# Shaping an antibody interface against a DUF2007 protein

The target is a bacterial DUF2007 domain-containing protein: MGVMAAMETVSCPYCGAELEELPTQCPLCGRCIPLEPWEVVREVSTEWEAELLCGVLRSHGIPAQILSQRDSTRMFTVGALAVVKLFVPAVYREPAHRLLKEL

The starting antibody Fv, numbered sequentially along each chain, is: VH: QVQLLESGAVLARPGTSVKISCKASGFTYTYSATHWVKQRPGQGLEWIGGNYPSVRFTMYDPKFQGRVTITADTSTSTVFMELSSLRSEDTAVYYCARNEGFQLAYWGQGTLVTVSS VL: DIQMTQSPSSLSASVGDRVTITCKASQDIYNFLSWYQQKPEKAPKSLIYYASNLADGVPSRFSGSGSGTDYTLTISSLQPEDFATYYCLQMLSLIATFGGGTKVEIK

Predicted structure:
């Protein structure tokens, strides 16, 4: 599958808006979605915790995206207990890690 | 045309509480954090705290912890700041500011709180 | 937790001068530094975000630079309307911190 499924919702990494597909530019906040490498900064067991952390990162200007095992359009971790991965662009990995430690 | 409108000036007595509001309008989304900033007459800016409405999270500077409560009403796009046990040094202008990306991009007009004995 | 030391606390300069204002953080803030201008009896206005990006509508004579712990706001050619107090703000931490401010007076 070379693209995300059109019927699943995705979130804008900057503003969190739910969209039917991830565009090159968010129609709500107007920011261009980065194409640069994204890195995992945190793995958590629940989608609720992942959304909390995303909200905090985005509120500090760090674009963030989550991937859960239920979202089959992205890389999978087979055999993990709970796999909701939180991604940020590589340039923000260290500041994102620093910010999340305060939580 | 994005606006933050704060509630009107307040004259209060020591030991009482004040609750001021910051209403957002014209925004296409409601996820941004709202911050409160204090400025005493002739003094610099002091960060008080910030409210993250999408995740129901609030953070305070330790200097204000215990006397300040920041709350939000997402249905009216309004953030509130309540300051209790007022003292003379609480006389200040209080700004709300809305975070957009890496900056406090939008600011309210400021609310003057005067605490007099 | 993160302290911001802004200097100078005040300065006087003539129209056309190059003005520099510095902020030093007590630890690396990864360019999570913004600059604000405040004129008397007015709300602050955003000038620079993420250390070096110009906010919308801000004249190009304003610029920001720096990294790590050391950041600088520069006004390349001071204008009469630039008489104001300037503040830096770090927002790397959940507890944000303003610098002490720099009052710029025009001679």
């Amino acid at each position: 599958m070379g693209v995300m499924a059109a019927m699943e919702t995705v979130s804008c990494p900057y503003c969190g808006a739910e969209l039917e597909e991830l565009p090159t530019q968010c129609p709500l906040c107007g920011r261009c979605i980065p194409l640069e490498p994204w890195e995992v900064v945190r793995e958590v067991s629940t989608e609720w915790e992942a959304e909390l952390l995303c909200g905090v990162l985005r509120s500090h200007g760090i674009p963030a995206q989550i991937l859960s095992q239920r979202d089959s359009t992205r890389m999978f971790t087979v055999g993990a207990l709970a796999v909701v991965k939180l991604f940020v662009p590589a340039v923000y990995r260290e500041p994102a890690h620093r910010l999340l430690k305060e939580l | 045309q994005v606006q933050l409108l704060e509630s009107g000036a307040v004259l209060a007595r020591p030991g009482t509480s004040v609750k001021i509001s910051c209403k957002a309008s014209g925004f296409t989304y409601t996820y941004s954090a709202t911050h409160w900033v204090k400025q005493r007459p002739g003094q610099g800016l002091e960060w008080i705290g910030g409210n993250y409405p999408s995740v129901r999270f609030t953070m305070y500077d330790p200097k204000f912890q215990g006397r300040v409560t920041i709350t939000a009403d997402t249905s009216t796009s309004t953030v509130f700041m309540e300051l209790s046990s007022l003292r003379s040094e609480d006389t200040a202008v209080y700004y709300c500011a809305r975070n957009e990306g890496f900056q406090l991009a939008y600011w309210g007009q400021g609310t003057l709180v005067t605490v007099s004995s | 937790d993160i302290q911001m030391t802004q200097s100078p606390s005040s300065l006087s300069a003539s129209v056309g001068d190059r003005v520099t204002i510095t902020c030093k953080a007590s630890q690396d803030i990864y360019n999570f530094l913004s600059w604000y201008q405040q004129k008397p009896e007015k709300a602050p206005k955003s000038l620079i975000y993420y250390a070096s990006n110009l906010a919308d509508g801000v004249p190009s004579r304003f610029s920001g630079s720096g990294s790590g712990t050391d950041y600088t706001l520069t006004i390349s050619s001071l204008q009469p309307e630039d008489f104001a107090t300037y503040y830096c703000l770090q927002m790397l931490s959940l507890i944000a911190t303003f610098g002490g401010g720099t009052k710029v007076e025009i001679k």

All structures and binding outcomes here are computed predictions, and none has been checked by experiment.

## The heavy-chain CDR3 and CDR1 loops

Heavy-chain Glu100 only grazes the target's Arg31. Would you expect E100D to loosen the antibody's hold? No, the predicted hold tightens, and this design becomes the running best. Asp100 forms a salt bridge with Arg31, probably because the shorter side chain positions its charge better. Elsewhere, heavy-chain Tyr31 gains a hydrogen bond to target Arg58, while heavy-chain Gly101 loses its backbone hydrogen bond to target Gly61.

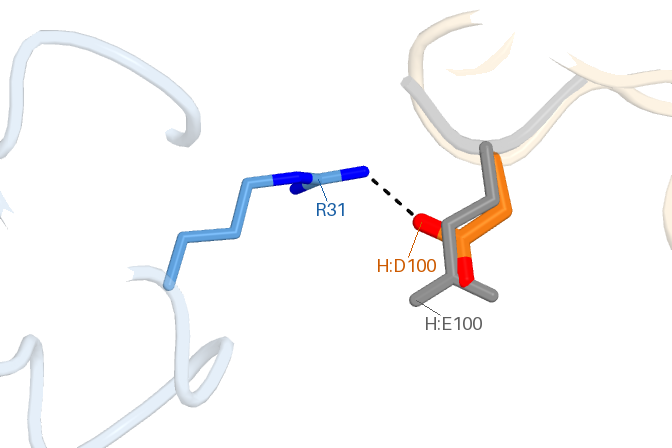
Heavy-chain E100D beside target Arg31, with the old side chain gray, the new one orange and the target blue. Only one of the repeated predictions is pictured each time, with dashes for its possible hydrogen bonds; the discussion ignores those that don't recur across predictions.

Heavy-chain Tyr31 now rests against target Cys15, Gly55 and Arg58, hydrogen-bonding to Arg58 and, through its backbone, Ser59. Is Y31R expected to enhance or reduce affinity? To reduce it sharply. No reliable bound arrangement emerges. Arginine likely sacrifices the ring's packing while bringing positive charge close to Arg58.

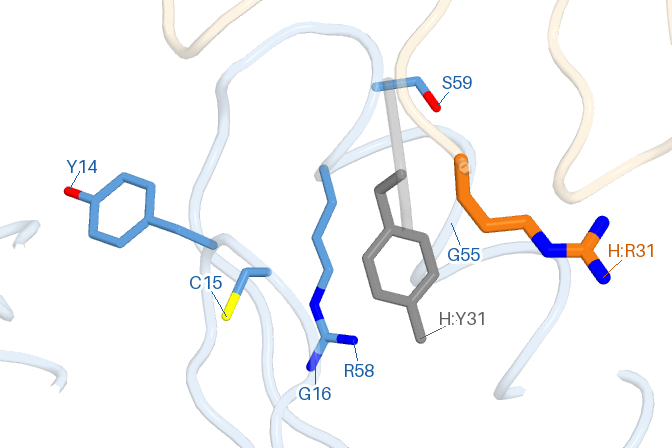
Heavy-chain Y31R with target Cys15, Gly55, Arg58 and Ser59.

## The light-chain CDR1 loop

Light-chain Phe32 lies against target Ile62 and Pro95. Is predicted binding lower or higher after F32N? Much lower, and the antibody's placement becomes uncertain. A small polar amide is presumably a poor cover for this hydrophobic patch.

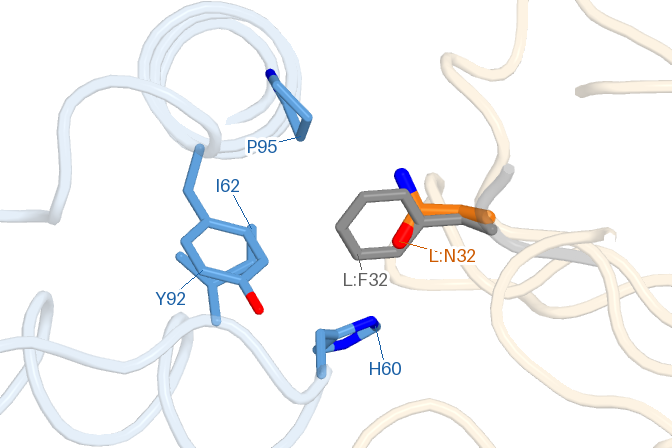
Light-chain F32N with target Ile62, Tyr92 and Pro95.

Light-chain Tyr30 contacts target Glu94, Pro95 and Arg98, with a hydrogen bond to Arg98. What does Y30S do to the modelled strength of the complex? It weakens it greatly, leaving no trustworthy contacts to inspect. Serine keeps a hydroxyl but probably cannot span the same surface.

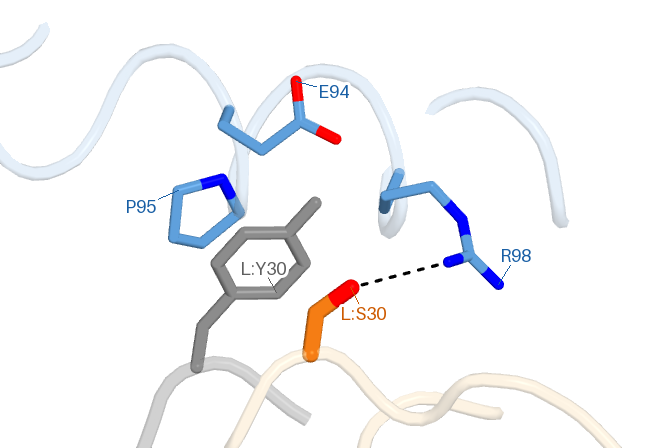
Light-chain Y30S with target Glu94, Pro95 and Arg98.

## The heavy chain beside target Arg31 and Arg58

Heavy-chain Asp100 holds the salt bridge to target Arg31. Would you call D100F beneficial, detrimental or neutral? Strongly detrimental, in the prediction. The complex has no convincing geometry, plausibly because a bulky, uncharged ring cannot replace the charge pair.

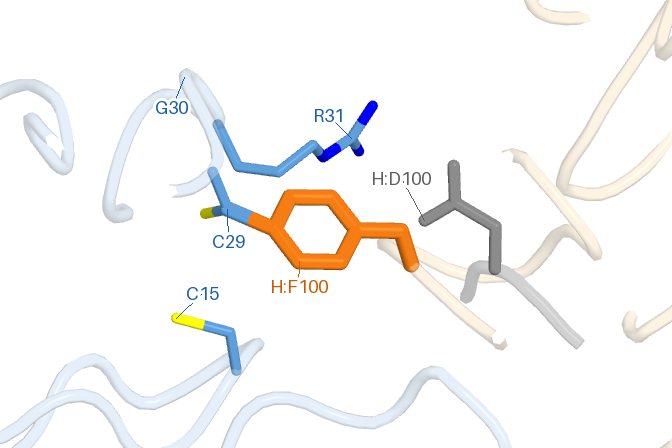
Heavy-chain D100F with target Cys15, Cys29 and Arg31.

Is heavy-chain Y31S, which removes the ring lying on target Cys15, Gly55 and Arg58, bad news for binding? Yes, predicted binding is far worse. Ser31 keeps the backbone hydrogen bond to target Ser59 and adds one to the backbone of Cys15, but the packing and the Arg58 bond disappear. Together with Y31R, this suggests that polar contacts cannot stand in for the ring.

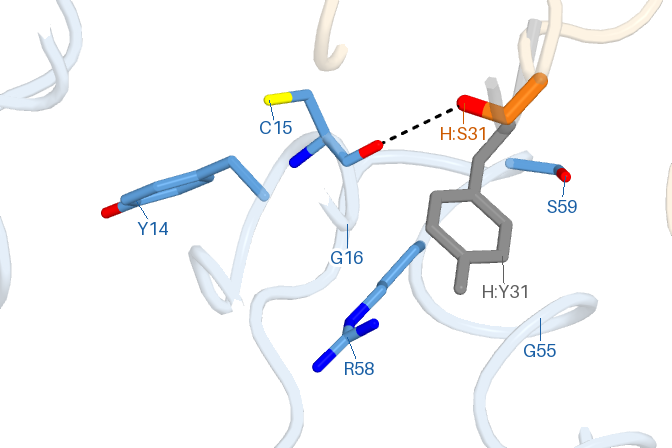
Heavy-chain Y31S with target Cys15, Gly55, Arg58 and Ser59.

## The light chain along the target's C-terminal helix

Light-chain Leu94 nestles among target His60, Leu99, Glu102 and Leu103, and its backbone hydrogen-bonds to Glu102. Would you expect L94Q to loosen the hold? Yes, the modelled hold loosens greatly, with no dependable fit. Glutamine is probably too polar for this leucine-lined spot.

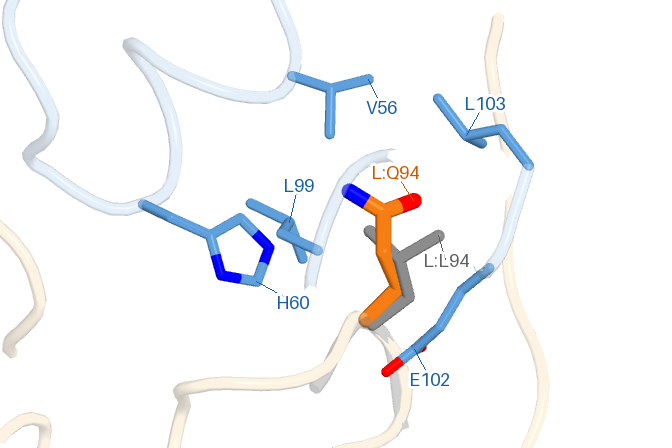
Light-chain L94Q, overlaid on the earlier design's pose, with target His60, Leu99, Glu102 and Leu103.

Light-chain Ser93 hydrogen-bonds to target Glu102. Is S93F expected to raise or reduce affinity? To reduce it severely. The new contacts are uncertain, but phenylalanine lacks the hydroxyl and may crowd the helix.

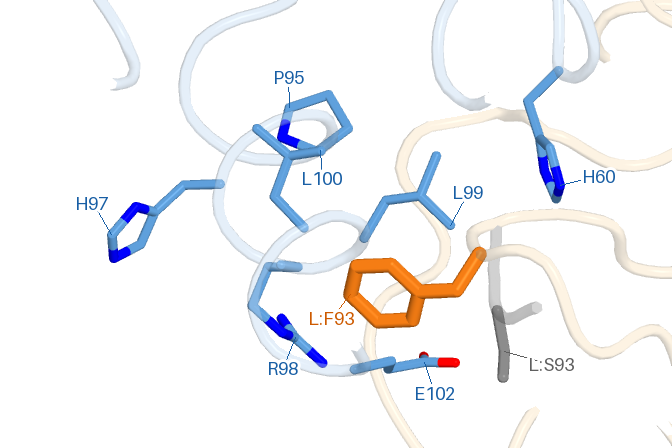
Light-chain S93F, overlaid on the earlier design's pose, with target Arg98, Leu99 and Glu102.

Light-chain S93I swaps that same partner of target Glu102 for a branched hydrocarbon. Is computed binding lower or higher? Far lower, without a well-defined complex. Both replacements add bulk and remove the hydroxyl, so either change could be responsible.

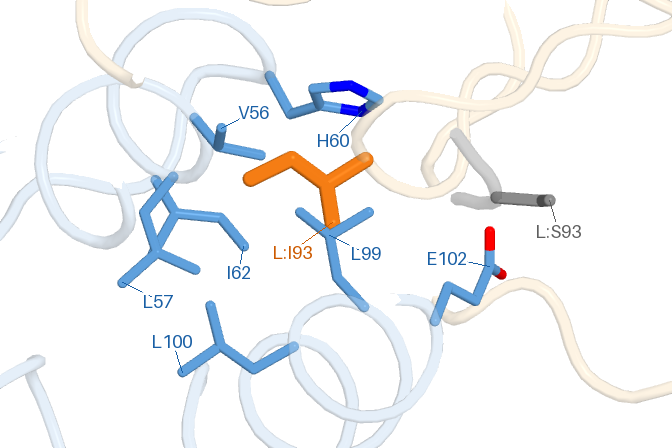
Light-chain S93I, overlaid on the earlier design's pose, with target His60, Leu99 and Glu102.

Light-chain Leu92 leans on target Pro95. What does L92E do to the strength of the complex? It is predicted to weaken it substantially, and the binding geometry is unresolved. Burying a carboxylate against proline would likely cost hydration with little in return.

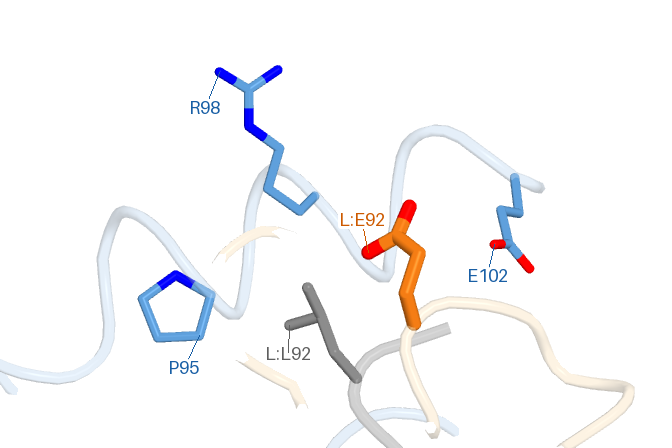
Light-chain L92E with target Pro95, Arg98 and Glu102.

Light-chain Y30D puts an acid where tyrosine meets target Glu94, Pro95 and Arg98. Is it beneficial, detrimental or neutral? The prediction is heavily detrimental, with no credible placement. Aspartate could in principle pair with Arg98, but this trial and Y30S both point to a need for tyrosine's reach and broad face.

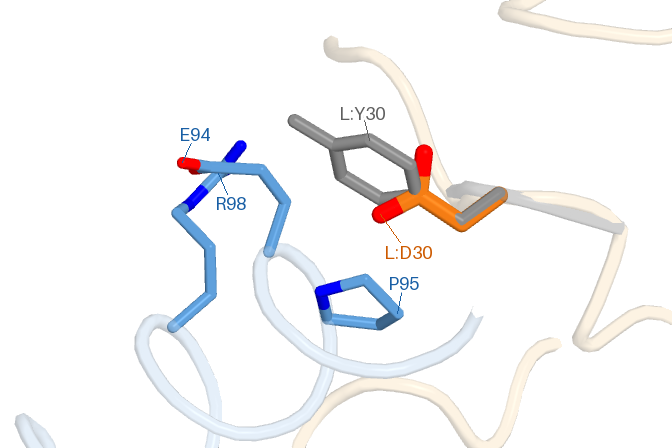
Light-chain Y30D, overlaid on the earlier design's pose, with target Glu94, Pro95 and Arg98.

## Around target His60 and Gly61

Heavy-chain Phe102 sits against target Gly61 and Tyr92. Is F102Y bad news for binding? Yes, predicted binding falls steeply, and the antibody cannot be placed reliably. The added hydroxyl may lack room, though there are no contacts to confirm this.

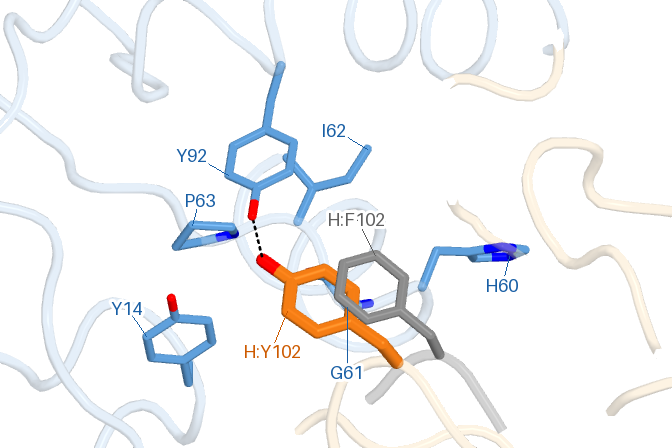
Heavy-chain F102Y with target Gly61, Pro63 and Tyr92.

Heavy-chain Gly101 just brushes target Arg31, Ser59, His60 and Gly61. Would you expect G101Y to loosen the hold? Yes, by a wide margin in the model. Tyr101 does pack against target Tyr14 and Arg31, so its contacts don't explain the loss. Perhaps the loop needs glycine's flexibility or small size.

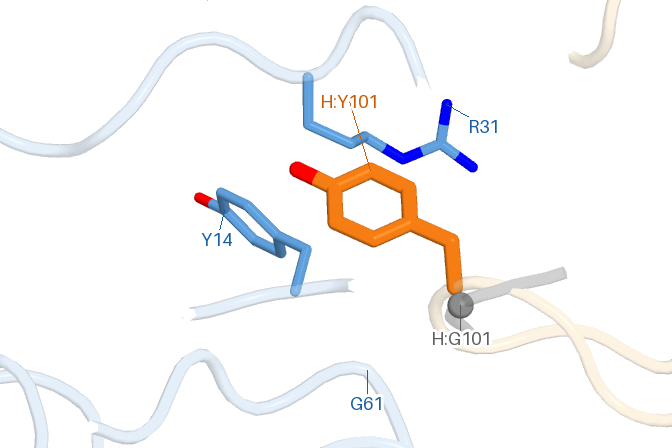
Heavy-chain G101Y with target Tyr14, Arg31 and Gly61.

Heavy-chain Tyr52 covers target Ser59 and His60 and hydrogen-bonds to the histidine. Is Y52A expected to enhance or reduce affinity? A large reduction is expected, with no clear binding mode. A methyl group can presumably replace neither the packing nor the bond.

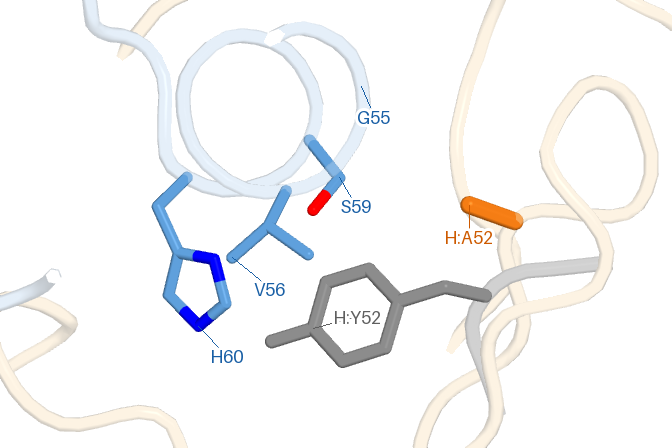
Heavy-chain Y52A with target Ser59 and His60.

Light-chain Met91 hydrogen-bonds to target His60 through its backbone. Is predicted binding lower or higher after M91P? Much lower, and the fit is left in doubt. Proline restricts backbone geometry and may bend the loop away from its partners.

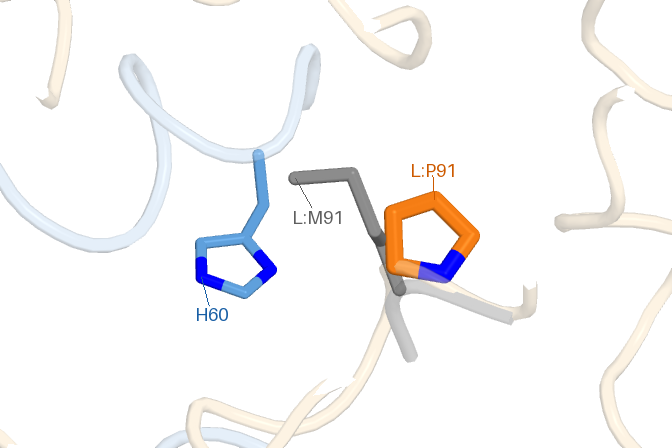
Light-chain M91P, overlaid on the earlier design's pose, with target His60.

Heavy-chain F102Q exchanges the ring touching target Gly61 and Tyr92 for an amide. What does it do to the modelled strength of the complex? It strengthens it, and the replacement joins E100D in the running best. Gln102 gives up the Tyr92 contact but stays against Gly61 and hydrogen-bonds to its backbone, while heavy-chain Val55 gains contact with target Gly55. Flexible glutamine can probably find a bonding angle that rigid tyrosine cannot.

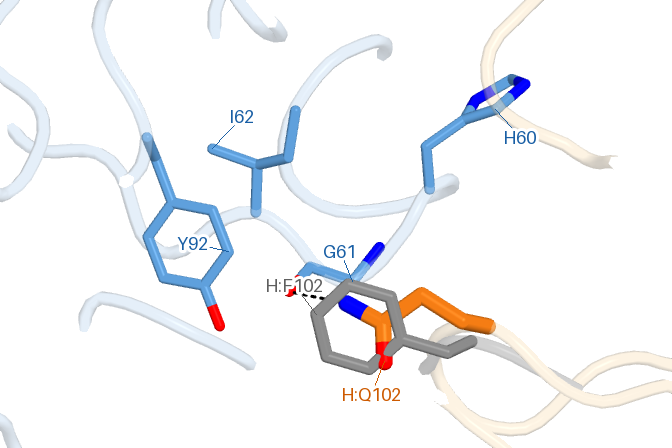
Heavy-chain F102Q with target Gly61 and Tyr92.

Heavy-chain Y52S puts a short hydroxyl side chain where tyrosine meets target Ser59 and His60. Is that bad news for binding? Yes, the prediction is far worse than the running best and offers no settled arrangement. As with alanine, the likely problem is lost reach and ring surface.

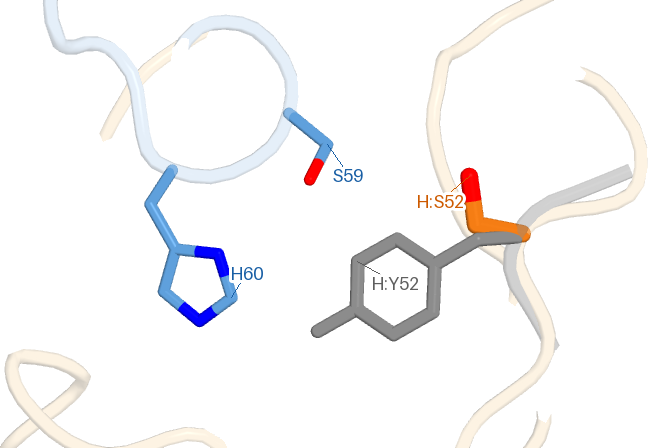
Heavy-chain Y52S, overlaid on the earlier design's pose, with target Ser59 and His60.

## The whole interface

The best design carries heavy-chain E100D/F102Q: VH: QVQLLESGAVLARPGTSVKISCKASGFTYTYSATHWVKQRPGQGLEWIGGNYPSVRFTMYDPKFQGRVTITADTSTSTVFMELSSLRSEDTAVYYCARNDGQQLAYWGQGTLVTVSS VL: DIQMTQSPSSLSASVGDRVTITCKASQDIYNFLSWYQQKPEKAPKSLIYYASNLADGVPSRFSGSGSGTDYTLTISSLQPEDFATYYCLQMLSLIATFGGGTKVEIK

Its predicted binding is far better than that of the starting design, although confidence in the modelled interface is only moderate.

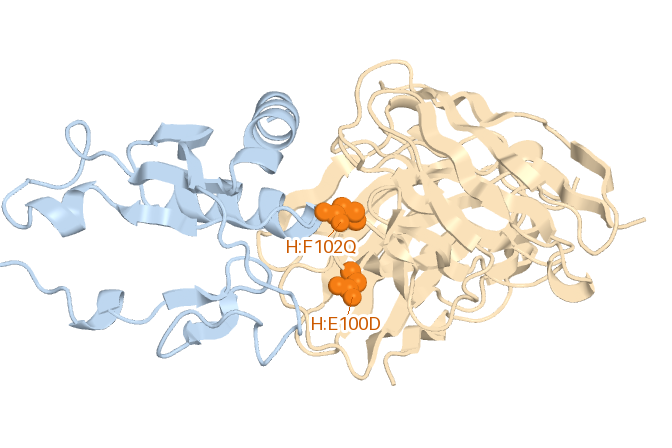
The final complex, with the target pale blue, the antibody pale orange and the heavy-chain E100D/F102Q side chains as orange spheres.

On the heavy chain, the predictions favor a short acid at position 100 for target Arg31, glycine at 101, and a flexible amide at 102 for the backbone of target Gly61. They also favor tyrosines at heavy-chain 31, facing target Cys15 and Arg58, and heavy-chain 52, facing target Ser59 and His60.

On the light chain, they favor aromatic rings at 30 and 32 and leucine at 92 around target Pro95, a small hydroxyl at 93 for target Glu102, and a hydrophobic side chain at 94 against target Leu99 and Leu103.

They argue against trading these tyrosines or the light chain's hydrophobic contacts for small or polar residues, adding bulk at heavy-chain 100, heavy-chain 101 or light-chain 93, and placing tyrosine at heavy-chain 102 or proline at light-chain 91. Overall, the predictions favor keeping the surrounding packing intact while fitting the heavy-chain CDR3 to nearby polar partners.